# Substitutions in a minibinder against a DUF403 domain-containing protein

A glycine lay in the middle of the site on the target, a DUF403 domain-containing protein from Sulfolobaceae. Having no side chain, it left a hollow in a helix lined with bulky aromatic and charged residues.

Target sequence: MISKSTSYKIFWAGRYLERIENLSRTCLLLLDKGLPLQDFQKYLGINEDIVKYIQRNFEIMREDIRSFGNEKVMNAVASLEGAVYSSKESREYFASVLRFTLLLGEIIEDEISPKNIVNIPKKQEEIKTQSNS

Starting binder, 72 residues: MDLLEELIELDNEADNVKDDESADKKMKEMIKIVKDILEQGKIDRNSLVIRAVLRGIKFVMKFSDSFEEIFE

Predicted starting complex, target first:
């Protein structure tokens, strides 16, 4: 059983993680199509710089994750932090943020499922594929 | 005003919540609204807010014992 504080923080982490993933993926796609990001900001109703918006959402998510994250999760958070606050240019920035956001999401799902310890996904991995996640 | 507009307002309010009880209440309200939207079958109104709530539900479902009341 987990507390109300931990419950909502897990929910919030998922909520903020999805925001960061969607924004970084969308910005990356627009840049690949040669489209300007300023129109994207207006279209989404985001009244601040998208990079600043991502940073604000990351800071809140990080604090929520500290309440339930183990060392592996917090290491992935630190890697994403490096991308979120990097000085990379446009496309490289969003590509890096997207990559580490996806990795963090995978690690959270692997590490926050203690009730699934007796489930044996490894058995399916051995039978079905070598390229297991 | 439809359920999506209500969810967007609630999502904006949730970004400013600082205490555990208010945050927990907001979570439950957002989950209920998303369930109502999905029951209406109007999935073509998908937005970032709905997807974000669904991701939060997915994470919480890893601890289903603690959220049976929310999902039942």
């Amino acid at each position: 059983m987990i507390s109300k504080s931990t419950s909502y923080k897990i929910f919030w982490a998922g909520r903020y993680l999805e925001r960061i993933e969607n924004l970084s993926r969308t910005c990356l796609l627009l840049l690949d199509k040669g489209l300007p990001l300023q129109d994207f900001q207006k279209y989404l109703g985001i009244n601040e710089d998208i990079v600043k918006y991502i940073q604000r959402n990351f800071e809140i998510m990080r604090e929520d994750i500290r309440s339930f994250g183990n060392e592996k999760v917090m290491n992935a958070v630190a890697s994403l932090e490096g991308a979120v606050y990097s000085s990379k240019e446009s496309r490289e920035y969003f590509a890096s943020v997207l990559r580490f956001t996806l990795l963090l999401g995978e690690i959270i799902e692997d590490e926050i499922s203690p009730k699934n310890i007796v489930n044996i996904p490894k058995k399916q991995e051995e039978i079905k594929t070598q390229s297991n996640s | 005003m439809d359920l999506l507009e209500e969810l967007i307002e609630l999502d904006n309010e949730a970004d400013n919540v600082k205490d555990d009880e208010s945050a927990d209440k907001k979570m439950k309200e957002m989950i209920k609204i998303v369930k109502d939207i999905l029951e209406q079958g109007k999935i073509d109104r998908n937005s970032l807010v709905i997807r974000a709530v669904l991701r939060g539900i997915k994470f919480v479902m890893k601890f289903s014992d603690s959220f049976e009341e929310i999902f039942e």

All structures were models, and each effect on binding was computed rather than measured. Binder helix 1 faced target Arg15 and Arg19, helix 2 covered target Tyr8, Phe11 and Trp12, and helix 3 crossed the hollow at target Gly14. Each trial was built on and compared with the reference, the best design so far.

## Trial 1: F59A

Binder Phe59, on helix 3, rested against target Ala13, Gly14, Leu17, Ile108 and Glu109. With alanine there, computed binding went down sharply. Ala59 only grazed target Ile10, and binder Lys58 lost its salt bridge to target Glu109. The ring had probably filled the hollow over the glycine, which a methyl group could not do.

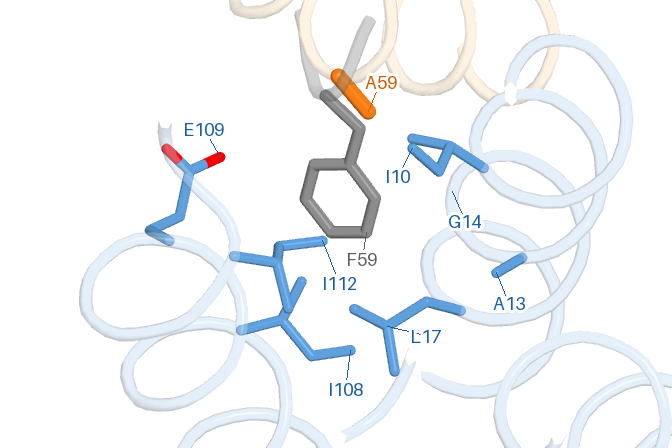
F59A, with the old side chain gray, the new one orange, and target residues including Gly14, Leu17 and Ile108 blue. Throughout, dashed lines are the polar contacts of just the one model drawn; the discussion ignores those that don't recur across predictions.

## Trial 2: K26W, I31R, R51F and K58L

On binder helix 2, Lys26 touched target Trp12, and Ile31 touched target Phe11. On helix 3, Arg51 met target Glu18, and Lys58 paired with target Glu109. The variant was predicted to bind far more weakly. It could not be placed reliably on the target, so no contacts explained the loss.

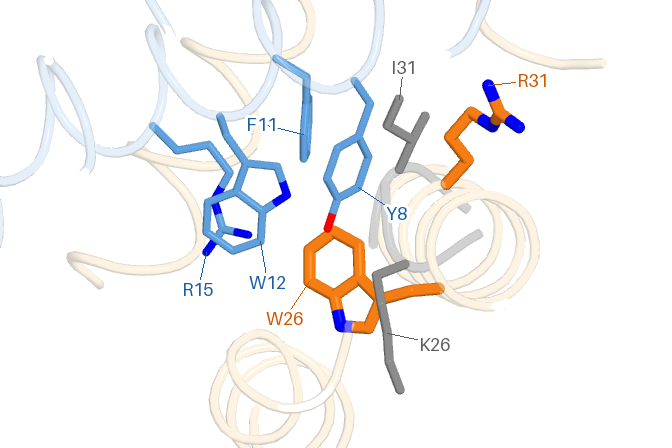
K26W and I31R, with target Tyr8, Phe11, Trp12 and Arg15.

## Trial 3: D20A, A52S, F59K and V60P

Binder Asp20 hydrogen-bonded to target Ser5 and Tyr8, Ala52 met target Arg15 and Glu18, Phe59 occupied the hollow, and Val60 touched target Ile10 and Phe11. Replacing all four was expected to reduce affinity greatly. No dependable binding geometry emerged. A charge in the hollow and a proline within helix 3 were plausible causes, though neither was isolated.

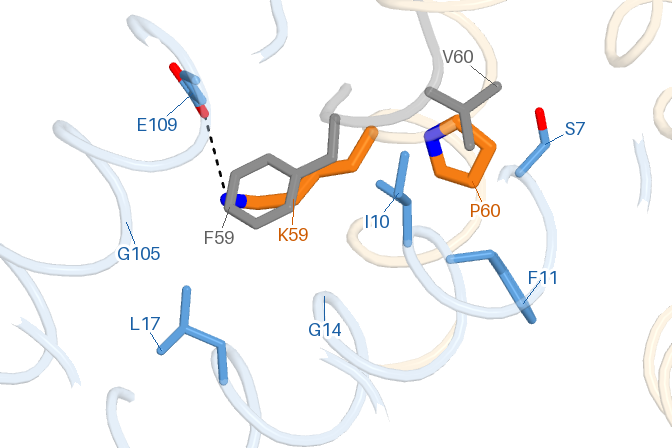
F59K and V60P, with target Ile10, Phe11, Gly14 and Leu17.

## Trial 4: V60L

Binder Val60, at the end of helix 3, lay against target Ile10 and Phe11. The leucine variant was predicted to bind more tightly and became the reference. Leu60 kept both contacts and reached target Ser7. Binder Met30 gained target Phe11 and Trp12, although Asp20 lost its hydrogen bond to target Ser5. The longer nonpolar side chain probably filled this patch more completely.

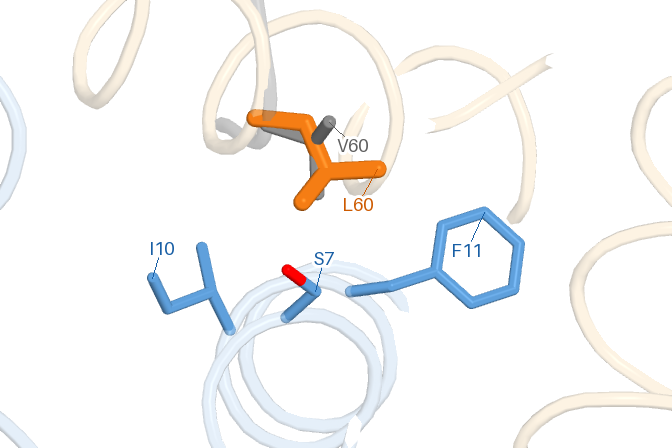
V60L beside target Ser7, Ile10 and Phe11.

## Trial 5: R51Q

Binder Arg51 leaned on target Glu18. Computed binding went down with glutamine in its place. Gln51 hydrogen-bonded to target Asn22 instead, and binder Met30, Leu48 and Ala52 each lost a contact. The new bond apparently did not make up for removing a positive charge near the glutamate and loosening the packing.

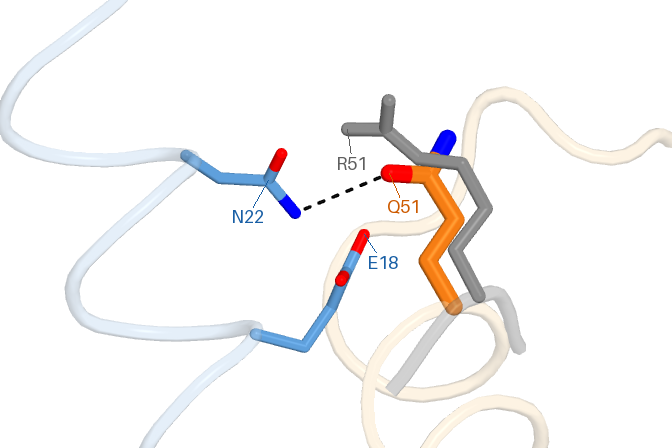
R51Q beside target Glu18 and Asn22.

## Trial 6: D15W

On helix 1, binder Asp15 formed salt bridges with target Arg15 and Arg19 and a hydrogen bond with target Tyr16. Tryptophan was expected to reduce affinity severely. Its ring lay against target Tyr16, Arg56, Asn57 and Ile60, but those polar bonds were gone. Extra surface contact seemed a poor exchange for a carboxylate beside two arginines.

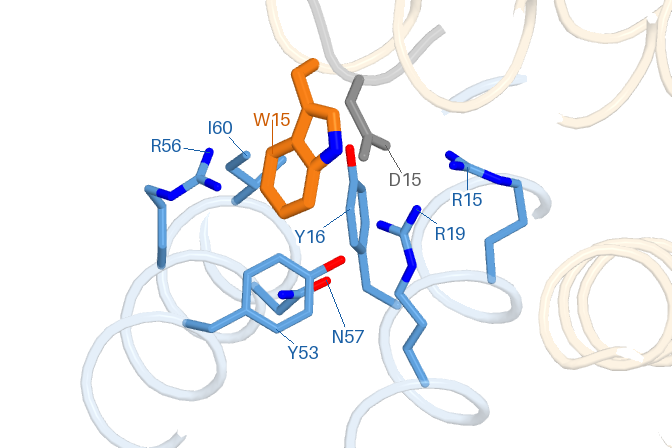
D15W among target Arg15, Tyr16, Arg19, Arg56, Asn57 and Ile60.

## Trial 7: E69K

Binder Glu69, on helix 4, had no lasting contact with the target. Reversing its charge left computed binding about the same, and the substitution was not kept. Lys69 found no steady partner either, which probably explained the indifference.

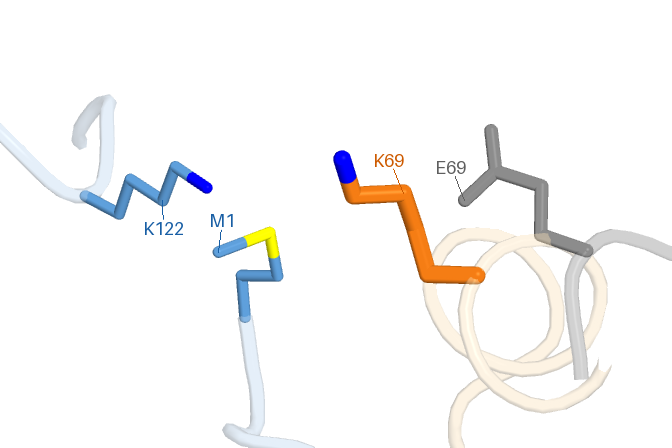
E69K, with target Met1 and Lys122.

## Trial 8: D15E, M27V, A52M and E69D

Binder Asp15 bridged target Arg15 and Arg19, Met27 covered target Tyr8 and Phe11, Ala52 met target Arg15 and Glu18, and Glu69 lay outside the interface. Together the substitutions sent computed binding far down. Glu15 kept only the salt bridge to target Arg19, while Val27 added target Trp12 and Met52 added target Arg19. Poorer charge pairing or crowding at binder position 52 may have contributed.

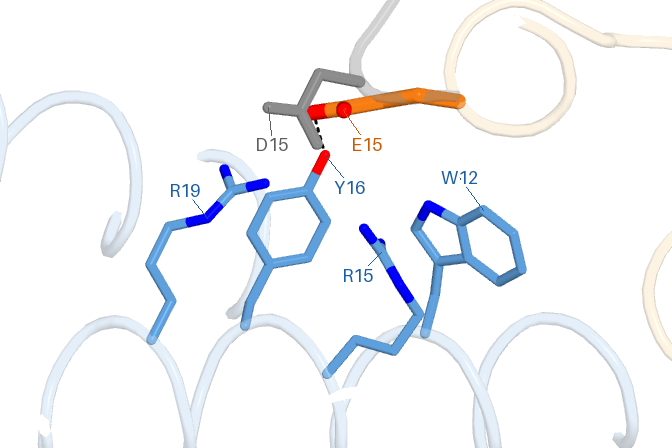
D15E beside target Trp12, Arg15, Tyr16 and Arg19.

## Trial 9: L60S

Binder Leu60 sat against target Ser7, Ile10 and Phe11. With serine, the design was predicted to bind much more weakly. Ser60 scarcely reached those residues, and binder Met30 lost target Phe11 and Arg15. The order of leucine, then valine, then serine suggested that this patch rewarded nonpolar bulk.

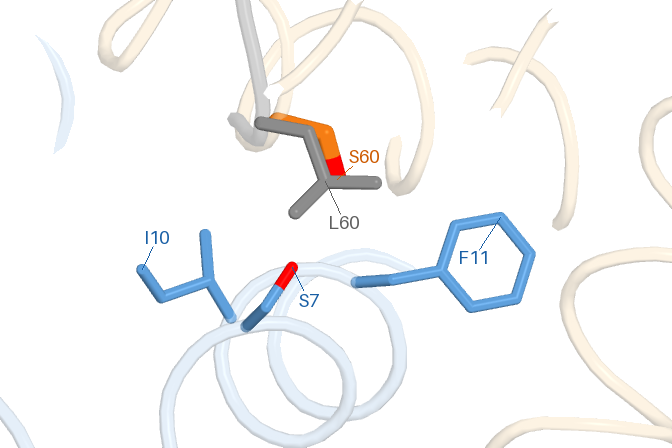
L60S beside target Ser7, Ile10 and Phe11.

## Trial 10: R51S, A52E, F59Q and F63Y

Binder Arg51 and Ala52 adjoined target Glu18, Phe59 filled the hollow, and Phe63, in the following loop, touched target Ile2, Ile10, Ile112 and Ile117. Computed binding went down steeply for this set. Ser51 gained a hydrogen bond to target Asn22, Glu52 paired with target Arg19, and Tyr63 kept most of the old packing, but Gln59 only skimmed the hollow. Losing that ring was a likely contributor, given F59A.

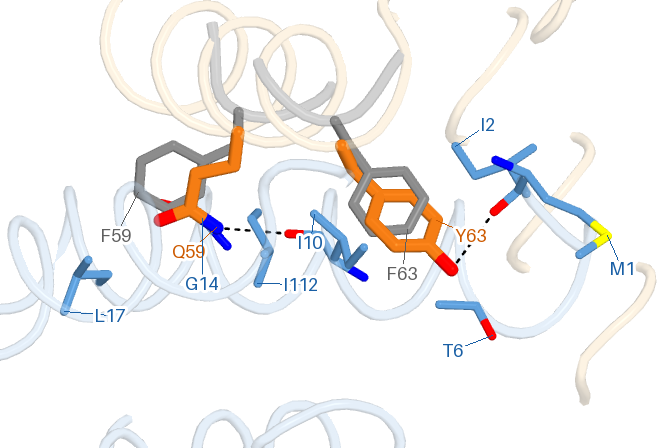
F59Q and F63Y among target Ile2, Ile10, Gly14, Leu17 and Ile112.

## Trial 11: A14G, A23S, A52L and F59Q

Binder Ala14 and Ala23 both touched target Trp12, Ala52 met target Arg15 and Glu18, and Phe59 covered target Gly14. The combination was expected to reduce affinity greatly. Leu52 reached target Arg19 and Ser23 made a backbone hydrogen bond with target Trp12, but binder Gly14 and Gln59 made only glancing contact. A poorly filled hollow was again a possible cause among several.

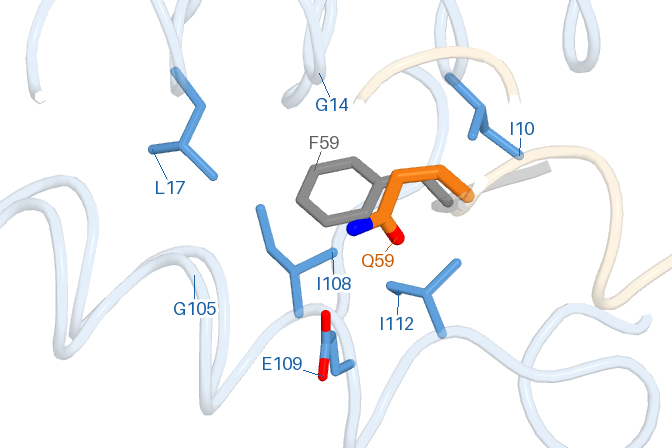
F59Q among target Ile10, Gly14, Leu17, Ile108 and Glu109.

## Trial 12: D11S, A14L, D20T and A23L

Binder Asp11 paired with target Arg15 and Arg19, while Ala14, Asp20 and Ala23 lined the target's Ser5, Tyr8 and Trp12. The variant was predicted to bind far more weakly. Ser11 hydrogen-bonded to both arginines and Leu14 stayed on target Trp12, but Leu23 lost that ring and Thr20 had no steady partner. Binder Asp15 also lost its bridge to target Arg15. The two leucines may have been too bulky, though no single cause could be separated.

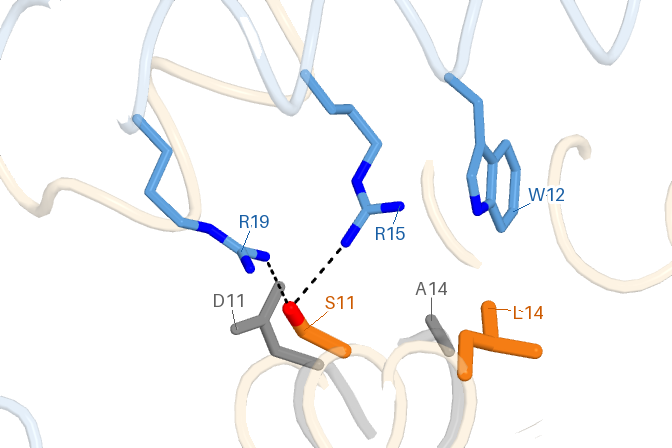
D11S and A14L beside target Trp12, Arg15 and Arg19.

## Trial 13: D11Q

Binder Asp11, on helix 1, formed salt bridges with target Arg15 and Arg19. When it alone became glutamine, computed binding went down. Gln11 hardly engaged either arginine, so the longer, neutral side chain seemed to give up the bridges without supplying bonds in their place.

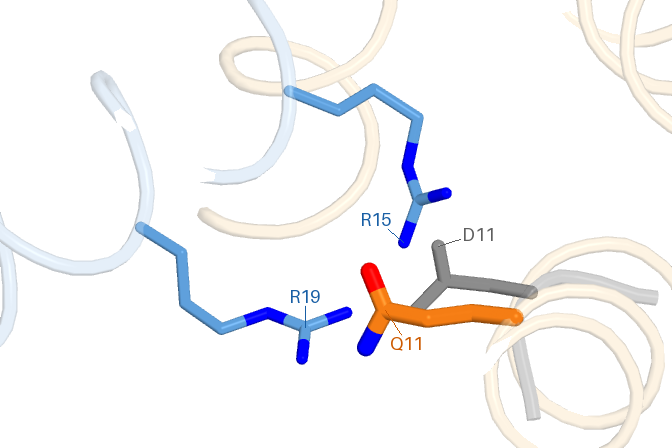
D11Q beside target Arg15 and Arg19.

## Trial 14: A14G, D24Y, R55Q and K62L

Binder Ala14 touched target Trp12, Asp24 touched target Lys4, and Lys62 met target Glu109 and Ile112. Binder Arg55 formed salt bridges with target Glu18, Glu21 and Glu109. These substitutions were expected to reduce affinity. Tyr24 added target Tyr8 and Leu62 added target Ser113, but Gln55 made no salt bridges and the new glycine made little contact. The lost charge pairing may have outweighed the gains.

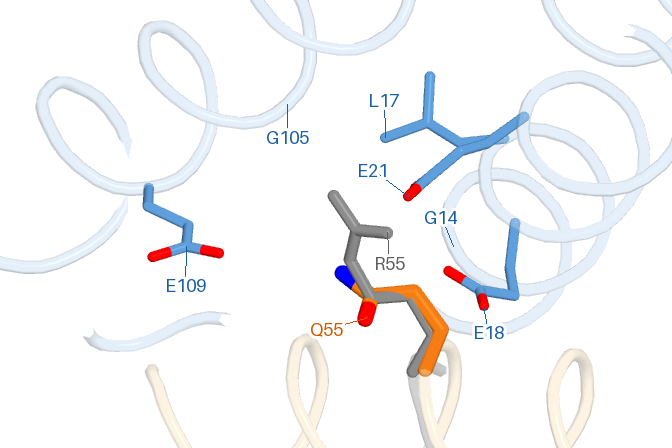
R55Q among target Gly14, Glu18, Glu21 and Glu109.

## Trial 15: R55Y

Binder Arg55, on helix 3, lay across target Gly14 and reached the same glutamates. With tyrosine there, computed binding went down markedly. Tyr55 rested on target Gly14, Leu17 and Glu18 without salt bridges, and binder Met30 and Leu48 lost contacts. This acidic patch appeared to need a positive charge more than a ring.

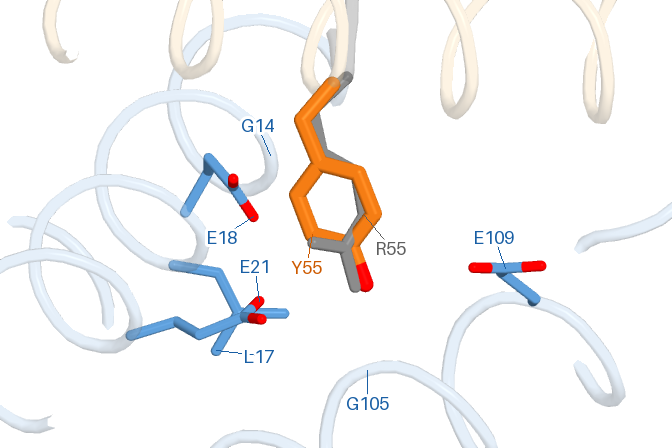
R55Y among target Gly14, Leu17, Glu18, Glu21 and Glu109.

## Trial 16: D11S

Binder Asp11, still paired with target Arg15 and Arg19, was now changed to serine on its own. The substitution was expected to enhance affinity, and it joined V60L in the reference. Ser11 hydrogen-bonded to target Arg15, including through the backbone. Since glutamine had fared worse than aspartate, a short side chain able to bond at close range probably mattered more than charge. The other substitutions in trial 12 had evidently masked this benefit.

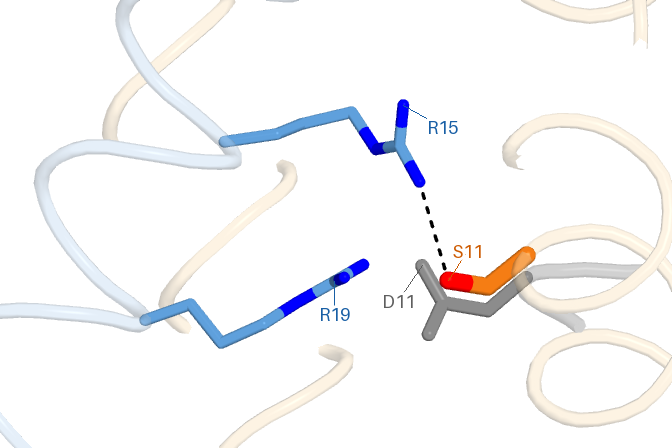
D11S beside target Arg15 and Arg19.

## Trial 17: L48P

Binder Leu48, early in helix 3, touched target Glu18, Arg19, Asn22 and Leu44. Computed binding was essentially unchanged with proline, which was not carried forward. Pro48 retained only target Asn22, suggesting that the other contacts added little. Proline is also usually tolerated best in a helix's first turn.

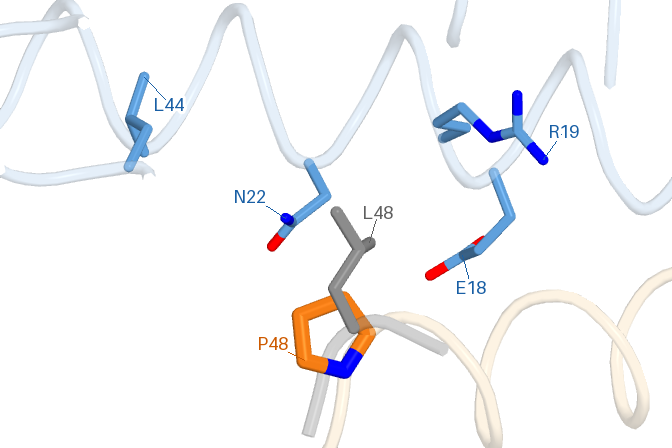
L48P among target Glu18, Arg19, Asn22 and Leu44.

## Trial 18: F67Y

Binder Phe67, on helix 4, made no persistent contact with the target. The tyrosine variant was predicted to bind about as tightly, and the reference stood. Tyr67 also stayed out of the interface, so its hydroxyl presumably had little to offer.

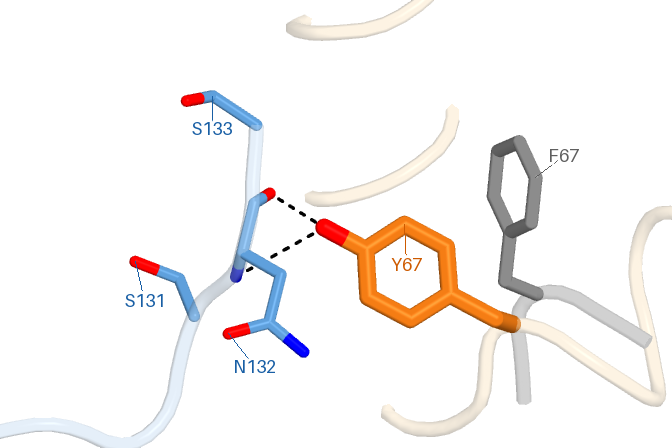
F67Y, with target Ser131, Asn132 and Ser133.

## Trial 19: D24Y, I33V, I37L and K62P

On binder helix 2, Asp24 touched target Lys4, while Ile33 and Ile37 had no steady target partners. Binder Lys62, in the loop after helix 3, met target Glu109 and Ile112. Computed binding went up, and all four substitutions were kept. Tyr24 stayed on target Lys4, Pro62 lay against target Ser113, and Val33 and Leu37 remained outside the interface. Binder Phe63 gained target Ser113 and Pro114, and Asp20 regained its hydrogen bond to target Ser5. Proline may have stiffened the loop in a useful shape, but its share was not isolated.

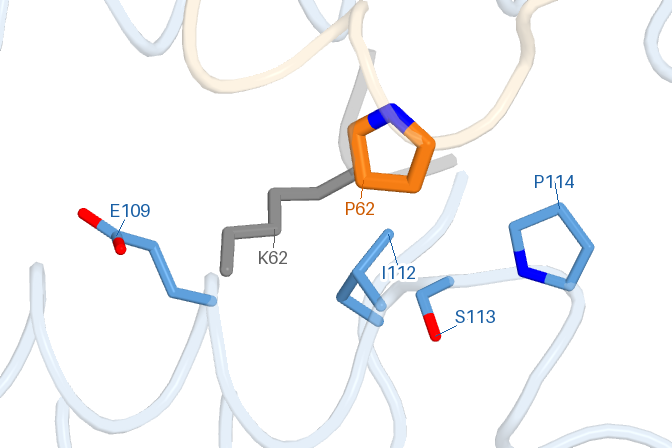
K62P beside target Glu109, Ile112, Ser113 and Pro114.

## The resulting design and the target's preferences

The best design came from trial 19 and carried D11S, D24Y, I33V, I37L, V60L and K62P. It was predicted to bind far more tightly than the starting binder, and its interface was modelled with confidence.

Final sequence: MDLLEELIELSNEADNVKDDESAYKKMKEMIKVVKDLLEQGKIDRNSLVIRAVLRGIKFLMPFSDSFEEIFE

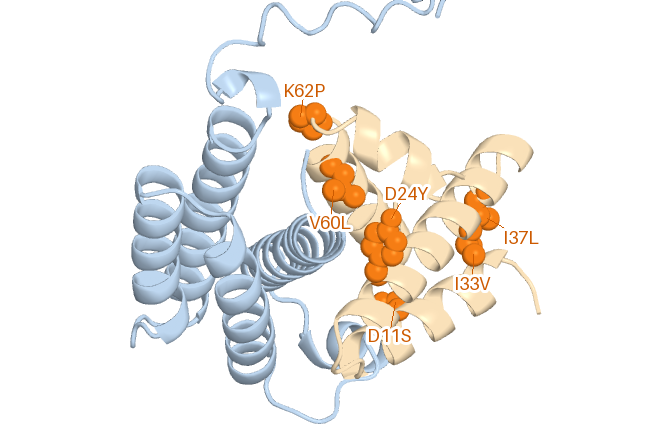
The whole final complex, with the target pale blue, the binder pale orange, and side chains that differ from the start as orange spheres.

The predictions favored a nonpolar center on binder helix 3, with Phe59 in the hollow over target Gly14 and Leu60 against target Ile10 and Phe11. Binder Met27, Met30, Ile31 and Phe63 extended that surface, although none was tested alone.

Around this center, they favored matched charges: binder Asp15 at target Arg15 and Arg19, Arg55 at target Glu18 and Glu21, and Arg51 beside target Glu18. Binder position 11 was the exception, where a small, hydrogen-bonding serine ranked above aspartate. Binder Tyr24 and Pro62 were favored only as part of a group, and the single substitutions at positions 48, 67 and 69 made little difference.

The predictions disfavored small or polar side chains at binder positions 59 and 60, aromatic rings in place of the charges at 15 and 55, and glutamine at 11 or 51. Replacing the alanines at 14, 23 and 52 also accompanied losses, though always alongside other substitutions. New contacts elsewhere did not restore computed binding once the hollow was poorly filled or the salt bridges of binder Asp15 or Arg55 were broken.